# Antibody substitutions against ribosomal protein uS17

The target is small ribosomal subunit protein uS17 from Thermoplasma acidophilum.

Target sequence: MYTRNIGLDVKLPESECNDPHCPYHGKLSVRGQVLTGKVVSANMTKSAVVAREYQQYIPKYERKATKIKKYHVHVPDCIKIKPGDTVRFAECRKLAKTISFVIVEKVNQ

Starting antibody Fv, with heavy (HC) and light (LC) chains each numbered sequentially: VH: QVQLQESGAGLVKPSETLSLTCGVAGGSINDGPHSWIRQPPGKGLEWIGEIYLRGQTNYNPSLKSRVTISVDTSKSQFSLKLSSVTAADTAVYYCARKGSEPELLLYFAYWGQGTLVTVSS VL: DIQMTQSPSILSASVGDRVTITCRASQSVYIFLAWYQQKPGKAPTLVIYDADKLASGVPSRFSGTESGTEFTLTISSLQPDDFATYYCQQAWNGPYTFGQGTKLEIK

Co-folded model of the target and the binder:
Amino acid sequence: MYTRNIGLDVKLPESECNDPHCPYHGKLSVRGQVLTGKVVSANMTKSAVVAREYQQYIPKYERKATKIKKYHVHVPDCIKIKPGDTVRFAECRKLAKTISFVIVEKVNQ
Amino acid sequence: QVQLQESGAGLVKPSETLSLTCGVAGGSINDGPHSWIRQPPGKGLEWIGEIYLRGQTNYNPSLKSRVTISVDTSKSQFSLKLSSVTAADTAVYYCARKGSEPELLLYFAYWGQGTLVTVSS
Amino acid sequence: DIQMTQSPSILSASVGDRVTITCRASQSVYIFLAWYQQKPGKAPTLVIYDADKLASGVPSRFSGTESGTEFTLTISSLQPDDFATYYCQQAWNGPYTFGQGTKLEIK
């Protein structure tokens, strides 16, 4: 059983997988900050859409506006998700035209 | 281009089980989730539920106790069973899939032609 | 569950008219709202996604807007092909719910 340390403060997955794009059990390196968001779609076995709220300061009105951004992310085989789950995800190399992030942790509530 | 086609019996007796199959052509059965949506005659659309290839399901809570959705990857098919039907289950039943492009992954871009199932004695 | 309430239920209009259909969510769905067009005997087809973006092949006379929990579909100059029933659908939280529909009829 081999689950490598990915250099982030995250909860390790409890199962193993053979996904070459898994940051824990494959060779995928992750970098940058860890982002948090809600899974809004899990259409494919290995990818999902994650929505992340963020605040954008609007100087004209001296207030912040809530914005939302969609991320198309890779889902390691060892991490099971469904729409509605809160997940943490990190930047990686481009795995597909629109996928440059990978889920690293499922944050259950 | 993904093509979906519903099949199954168009007449079901009350208290029995409605059973439908959706064939998937022109695309991969591995691209999920696979969904069922129904429309009573002259009325609106109701999402029934969805299944992912790993067997995870999400069902409309209003139907959850009576609904089973399954997938058979070897046949490129997914199916709906709705148990204990009544006249209120008379509807056109659609199979549907969300789009494959990143912008459309949340929305039903592909629909079957629909099949009317009538619940009558 | 998130309820989607459409108005009006029936809208009578003439070719060339500008029409607006409204959809209200019972709670925030952010931008995750679609509009579908359905003609009699046919499956729905996607018209608008992400509240205000046109699906492929949809004429530019169609547009969508979002303000909080209120969404609109506007057809700027009705064509004969536009007489159909329109449904909004939220894609934020399951169960994914549709509005009750708006039937757009020729006057």
């Amino acid at each position: 059983m081999y689950t490598r340390n990915i250099g982030l403060d995250v909860k390790l997955p409890e199962s193993e997988c053979n996904d070459p794009h898994c940051p824990y059990h494959g060779k995928l390196s992750v970098r940058g900050q860890v982002l948090t968001g809600k899974v809004v779609s899990a259409n494919m076995t290995k990818s999902a859409v994650v929505a992340r709220e963020y605040q954008q300061y609007i100087p004209k009105y001296e207030r912040k506006a809530t914005k939302i951004k969609k991320y198309h992310v890779h889902v390691p085989d060892c991490i099971k998700i469904k729409p509605g789950d809160t997940v943490r995800f990190a930047e990686c190399r481009k795995l597909a035209k629109t996928i440059s992030f990978v889920i690293v942790e499922k944050v259950n509530q | 281009q993904v093509q979906l086609q519903e099949s199954g019996a168009g007449l079901v007796k009350p208290s029995e089980t409605l059973s439908l199959t959706c064939g998937v052509a022109g695309g991969s059965i591995n691209d999920g989730p696979h969904s069922w949506i129904r429309q009573p005659p002259g009325k609106g659309l109701e999402w029934i539920g969805e299944i992912y290839l790993r067997g995870q399901t999400n069902y409309n809570p209003s139907l959850k106790s009576r609904v089973t959705i399954s997938v058979d990857t070897s046949k490129s098919q997914f199916s709906l069973k709705l148990s204990s039907v009544t006249a209120a289950d008379t509807a056109v039943y659609y199979c549907a899939r969300k789009g494959s492009e990143p912008e459309l992954l949340l929305y039903f871009a592909y629909w079957g032609q629909g099949t009317l199932v009538t619940v009558s004695s | 569950d998130i309820q989607m309430t459409q108005s009006p239920s029936i809208l009578s209009a003439s070719v060339g008219d500008r029409v607006t259909i409204t959809c209200r969510a019972s709670q925030s769905v952010y931008i995750f709202l679609a509009w579908y067009q359905q003609k009699p005997g046919k499956a729905p087809t996607l018209v608008i996604y992400d509240a205000d973006k046109l699906a492929s092949g949809v004429p530019s006379r169609f547009s969508g807007t979002e303000s909080g929990t209120e969404f609109t579909l506007t057809i700027s100059s009705l064509q004969p092909d536009d007489f159909a029933t329109y449904y909004c659908q939220q894609a934020w939280n399951g169960p994914y719910t549709f509005g009750q529909g708006t039937k757009l009829e020729i006057k």

All structures and binding effects here are model predictions, so experiments might show something different.

## Step 1

HC G99 grazes target N43, HC P102 rests on target T98, and HC L105 contacts target S41, N43, V49 and H72. What is the net effect of HC G99L/P102Y/L105S?

Result: A predicted gain in binding, and all three substitutions carry forward. HC Y102 covers target V49, H72 and T98, while HC S105 hydrogen-bonds to target S41. HC L99 and S105 both make backbone hydrogen bonds with target N43. The tyrosine may take over the old leucine's packing, though no substitution is tested alone.

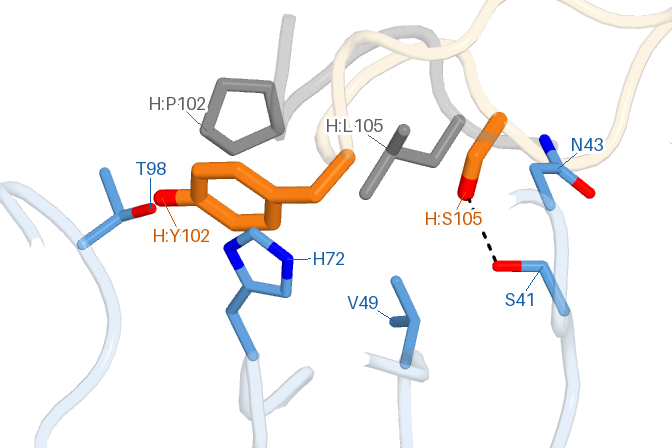
HC L105S/P102Y beside target S41, N43, V49 and H72, with old side chains gray, new ones orange and target residues blue. Only one of the repeated predictions is pictured each time, with dashes for its possible hydrogen bonds; the description keeps to bonds found in a majority of the models.

## Step 2

HC Q56 hydrogen-bonds to the backbone of target I81. Does HC Q56R help or harm binding?

Result: Neither, in the model, so it is set aside. The arginine lies against target K82, where repulsion between positive charges may cancel the added packing.

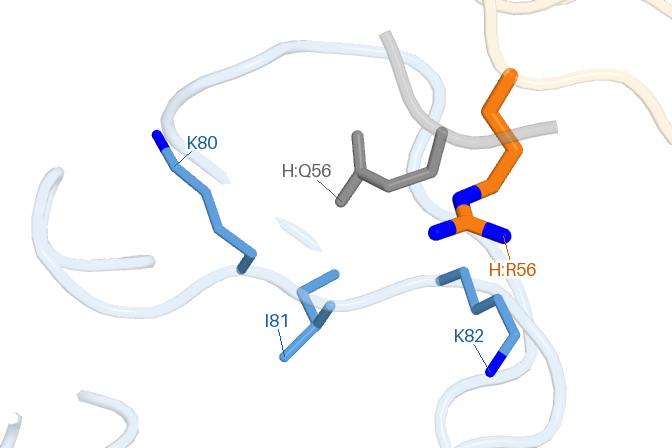
HC Q56R beside target K80, I81 and K82.

## Step 3

HC L99 bonds to target N43, HC Y102 covers target V49, H72 and T98, and HC L106 touches target V40. Would HC L99G/Y102P/L106V bind any differently from the best design so far?

Result: No, predicted binding is essentially unchanged, and the variant is dropped. The target N43, H72 and V40 contacts persist. Undoing two of step 1's substitutions at no net cost hints that HC S105 mattered most, although the valine clouds the comparison.

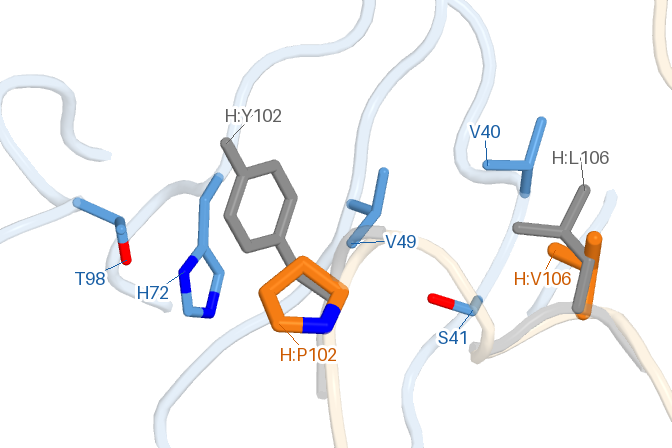
HC Y102P/L106V beside target V40, V49, H72 and T98.

## Step 4

LC Y30 contacts target E53 and I68, LC F32 lies on target A51, I68 and K70, and LC N93 hydrogen-bonds to target K38. Should LC Y30I/F32L/N93W be avoided?

Result: Yes, predicted binding drops sharply. The model cannot place the antibody reliably, so the new contacts are unknown. Losing two aromatic rings and a small polar group may undo the light chain's fit.

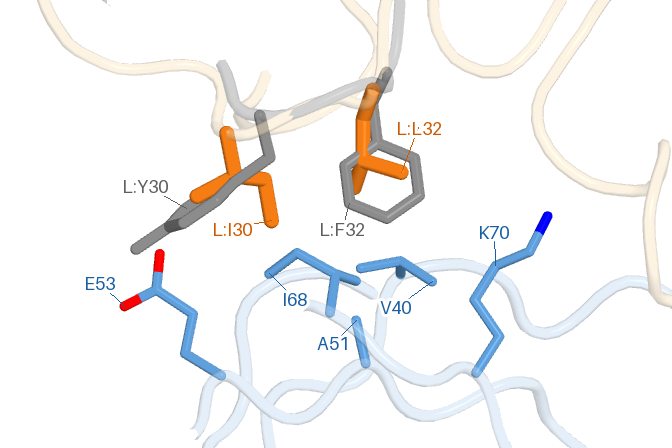
LC Y30I/F32L with target A51, E53, I68 and K70.

## Step 5

HC Y102 covers target V49, H72 and T98, HC S105 bonds to target S41 and N43, and HC L106 touches target V40. Does HC Y102P/S105E/L106A tighten or loosen the modelled complex?

Result: It loosens the complex and is not kept. Glutamate still bonds to target S41 and N43, but alanine hardly reaches target V40. Since proline was tolerated in step 3, lost hydrophobic bulk or the new charge seems a likelier cause.

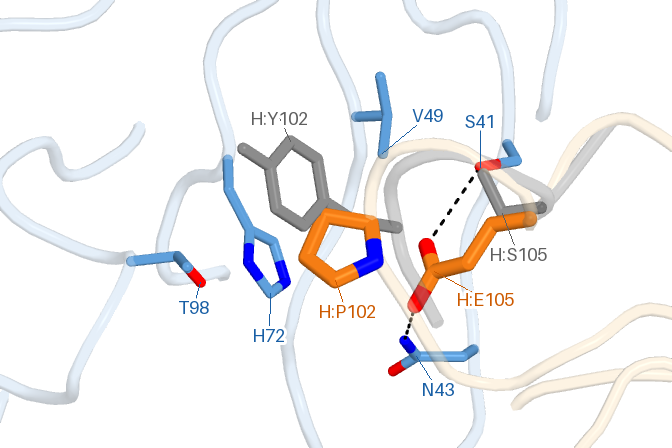
HC Y102P/S105E beside target S41, N43, V49 and H72.

## Step 6

HC S100 skims target N43 and M44. HC Y102 covers target V49, H72 and T98, and LC F32 covers target A51, I68 and K70. Is HC S100I/Y102N with LC F32Y better, worse or the same for binding?

Result: Far worse by prediction, with no trustworthy pose, so it is dropped. The added hydroxyl may suit the largely nonpolar patch under LC F32 poorly, but any of the three could be responsible.

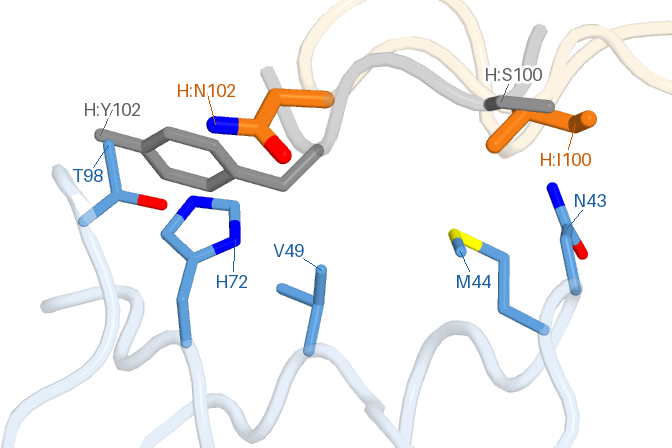
HC S100I/Y102N with target N43, M44, V49 and H72.

## Step 7

HC Q56 bonds to the backbone of target I81, while HC K98 and S100 brush target N43. What does HC Q56E/K98S/S100T do to binding overall?

Result: A large predicted loss, and nothing carries forward. The bond to target I81 disappears, HC S98 finds no stable partner, and HC L53 and R54 lose contacts with target T45. These lightly contacting positions may help hold the loops in shape.

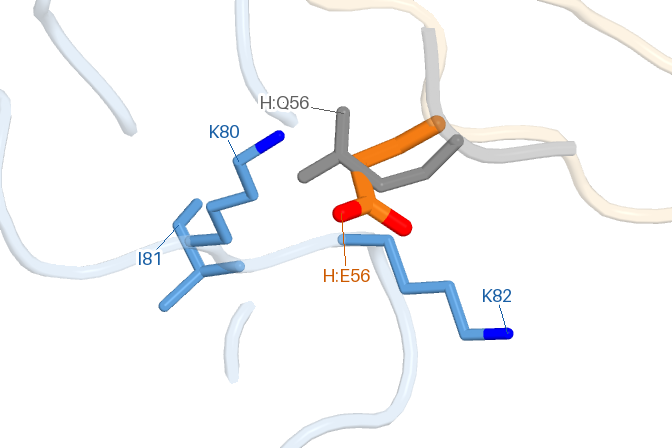
HC Q56E beside target K80, I81 and K82.

## Step 8

HC Y52 lies against target K82 and P83, HC Y102 against target V49, H72 and T98, and LC F32 against target A51, I68 and K70. Does HC Y52I/Y102H with LC F32S help or harm?

Result: It greatly harms predicted binding and is discarded. Isoleucine touches target A42 and K82, but histidine only grazes target H72 and serine makes no lasting contact. Reduced aromatic packing is the likely cost.

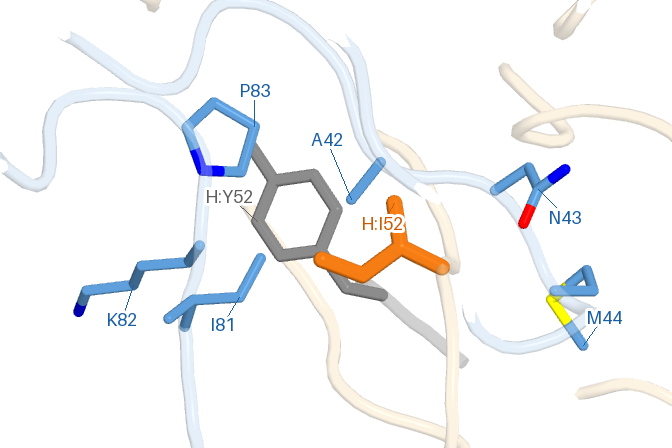
HC Y52I beside target A42, K82 and P83.

## Step 9

LC Y30 hydrogen-bonds to target E53 and leans on target I68. Would LC Y30R change binding?

Result: Not appreciably in the model, so tyrosine stays. Arginine keeps the packing and forms a salt bridge with target E53, apparently doing a similar job. Elsewhere, HC R54 loses its salt bridge to target D77.

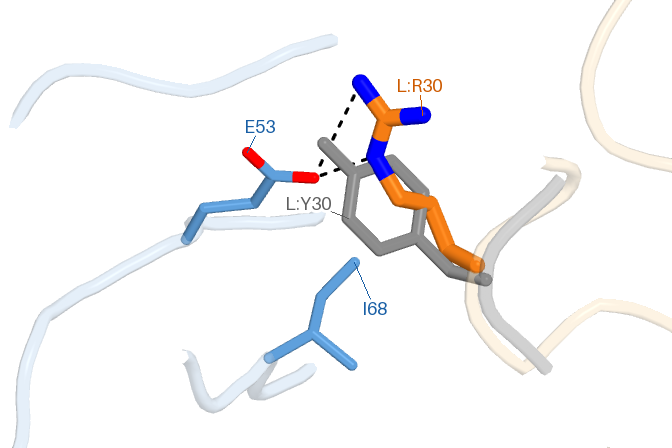
LC Y30R beside target E53 and I68.

## Step 10

HC Y52 touches target K82 and P83. LC W92 covers target K38, V40 and I68, and LC N93 bonds to that lysine. Should HC Y52W with LC W92Q/N93Q be avoided?

Result: Yes, computed binding falls steeply, and no dependable pose emerges. Removing the light chain's broad tryptophan surface or crowding the heavy chain with a larger ring could explain it.

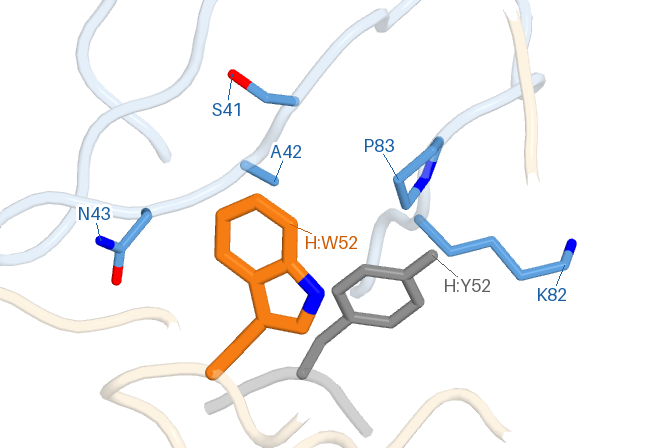
HC Y52W with target A42, K82 and P83.

## Step 11

HC L106 rests against target V40. In the model, does HC L106D tighten or loosen the complex?

Result: It loosens it greatly, leaving the pose uncertain, so leucine stays. This substitution is tested alone. Aspartate probably pays heavily for shedding water beside a valine that cannot balance its charge.

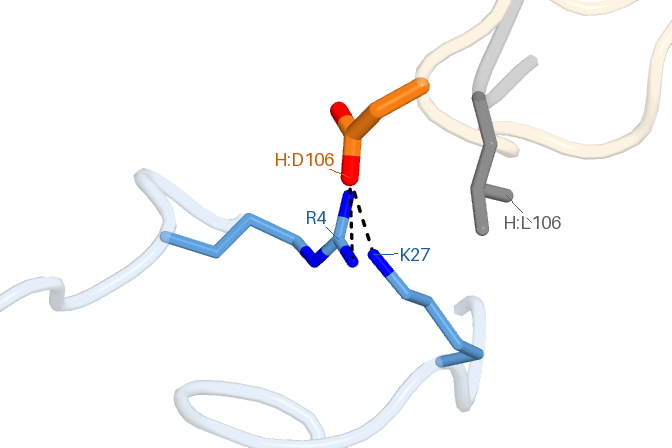
HC L106D with target R4 and K27, the old binder overlaid on the new pose.

## Step 12

HC G32 shares a backbone hydrogen bond with target N43, HC L106 touches target V40, and LC Y96 skims target P83. Is HC G32S/L106V with LC Y96L better, worse or the same as the best design so far?

Result: Slightly better by prediction, and all three are kept. HC V106 contacts target V40, S41 and V49, while the other two new residues touch little. Backbone hydrogen bonds form from HC N30 to target T45 and from HC L53 to target N43. The gain may reflect this resettling of the loops.

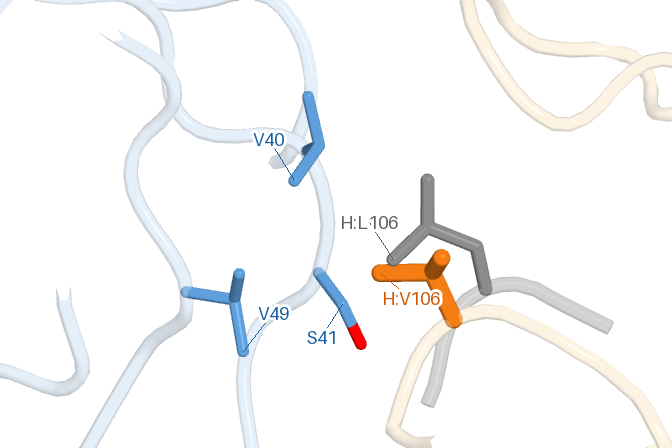
HC L106V beside target V40, S41 and V49.

## Step 13

HC R54 forms a salt bridge with target D77. What is the net effect of HC R54S?

Result: A loss in predicted binding, so arginine stays. The pose shifts, and serine only brushes target T45. The charge pair probably anchors this loop.

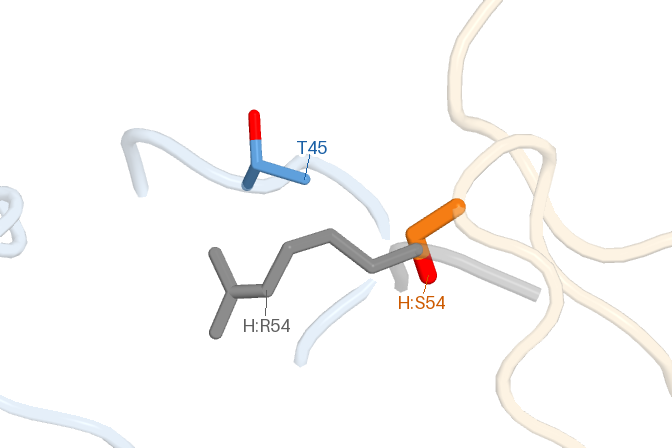
HC R54S with target T45, the old binder overlaid on the new pose.

## Step 14

LC L96 has no persistent target contact. Does LC L96Y help or harm?

Result: Neither, according to the model, and leucine remains. Tyrosine only grazes target V40 and P83, suggesting that this position contributed little in step 12.

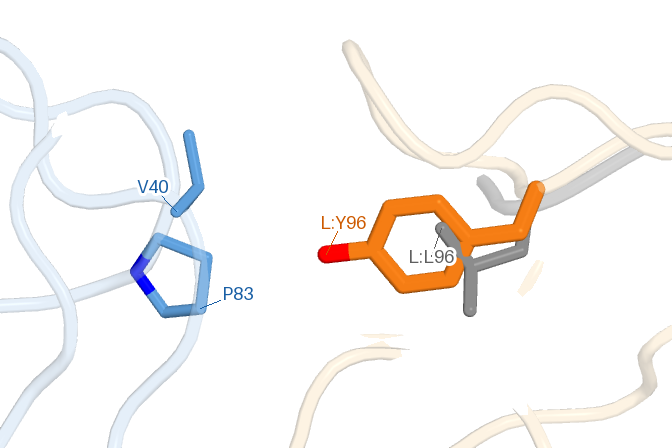
LC L96Y beside target V40 and P83.

## Step 15

HC P33 sits against target N43. Would HC P33N bind any differently?

Result: Yes, slightly more strongly in the model, and it carries forward. Asparagine hydrogen-bonds to the backbone of target A42. HC S32 gains a backbone bond with target M44, and HC L53 settles against target A42. Unlike proline, asparagine can donate hydrogen bonds, and its freer backbone may let the loop fit better.

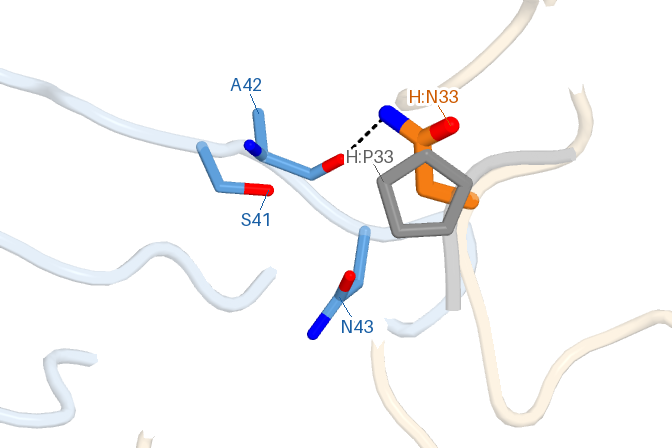
HC P33N beside target S41, A42 and N43.

## Step 16

HC S32 bonds to target M44, HC L99 has no stable partner, and LC Y30 contacts target E53 and I68. Should HC S32G/L99G with LC Y30H be avoided?

Result: Not necessarily; it is predicted to be neutral, though it is not adopted. Glycine keeps the backbone bond, which needs no side chain. Histidine retains target I68 but loses target E53, suggesting that the latter contact is dispensable.

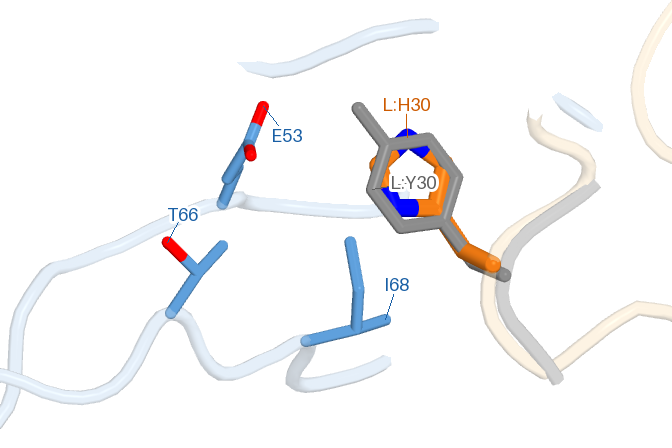
LC Y30H beside target E53, T66 and I68.

## Step 17

HC R54 pairs with target D77 and bonds to the backbone of target I79. HC N58 skims target P83, and LC D50 pairs with target K70. Does HC R54F/N58F with LC D50Q tighten or loosen the modelled complex?

Result: It loosens it and is dropped. HC F54 touches target K46, D77 and K80, HC F58 meets target P83, and LC Q50 hydrogen-bonds to target K70. These contacts apparently cannot replace two salt bridges and several lost backbone bonds.

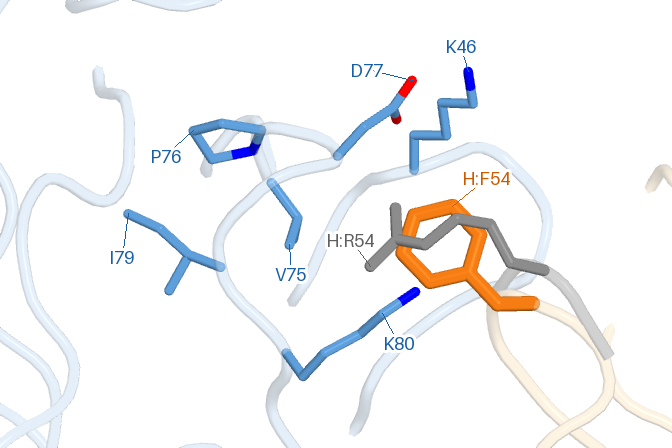
HC R54F beside target K46, D77, I79 and K80.

## What the predictions favor

The best design comes from step 15 and carries HC G32S/P33N/G99L/P102Y/L105S/L106V and LC Y96L. It is predicted to bind far better than the start, with moderate confidence in its interface.

Final sequence: VH: QVQLQESGAGLVKPSETLSLTCGVAGGSINDSNHSWIRQPPGKGLEWIGEIYLRGQTNYNPSLKSRVTISVDTSKSQFSLKLSSVTAADTAVYYCARKLSEYELSVYFAYWGQGTLVTVSS VL: DIQMTQSPSILSASVGDRVTITCRASQSVYIFLAWYQQKPGKAPTLVIYDADKLASGVPSRFSGTESGTEFTLTISSLQPDDFATYYCQQAWNGPLTFGQGTKLEIK

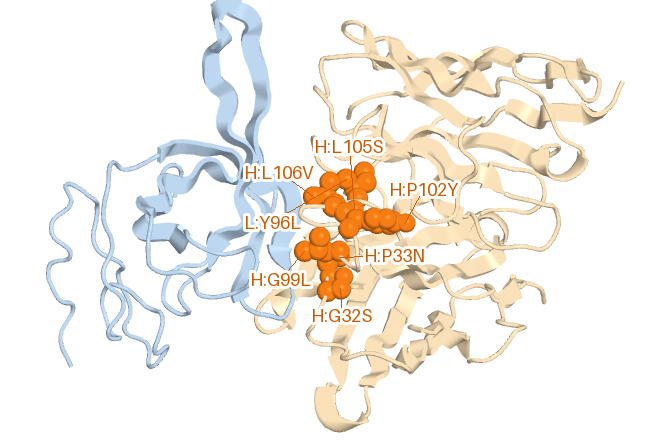
The final complex, with the target pale blue, the binder pale orange and side chains that differ from the start as orange spheres.

The predictions favor hydrogen bonds to the target backbone from A42 to T45, supplied by HC N30, S32, N33 and L53. They also favor nonpolar cover for target V40, V49, A51 and I68, from valine or leucine at HC 106 and, probably, aromatic rings at LC 32 and 92. HC Y52 adds packing around target P83, and HC L104 around target Y71. A small polar residue appears to suit HC 105.

Arginine at HC 54, facing target D77, is the best-supported charge pairing. LC D50 facing target K70 may matter too, but it changes only alongside other residues. LC 30 and 96 tolerate some variety.

The predictions argue against aspartate at HC 106, removing the arginine at HC 54, and replacing several interface aromatics at once. Even the lightly contacting HC Q56, K98 and S100 are costly to change together.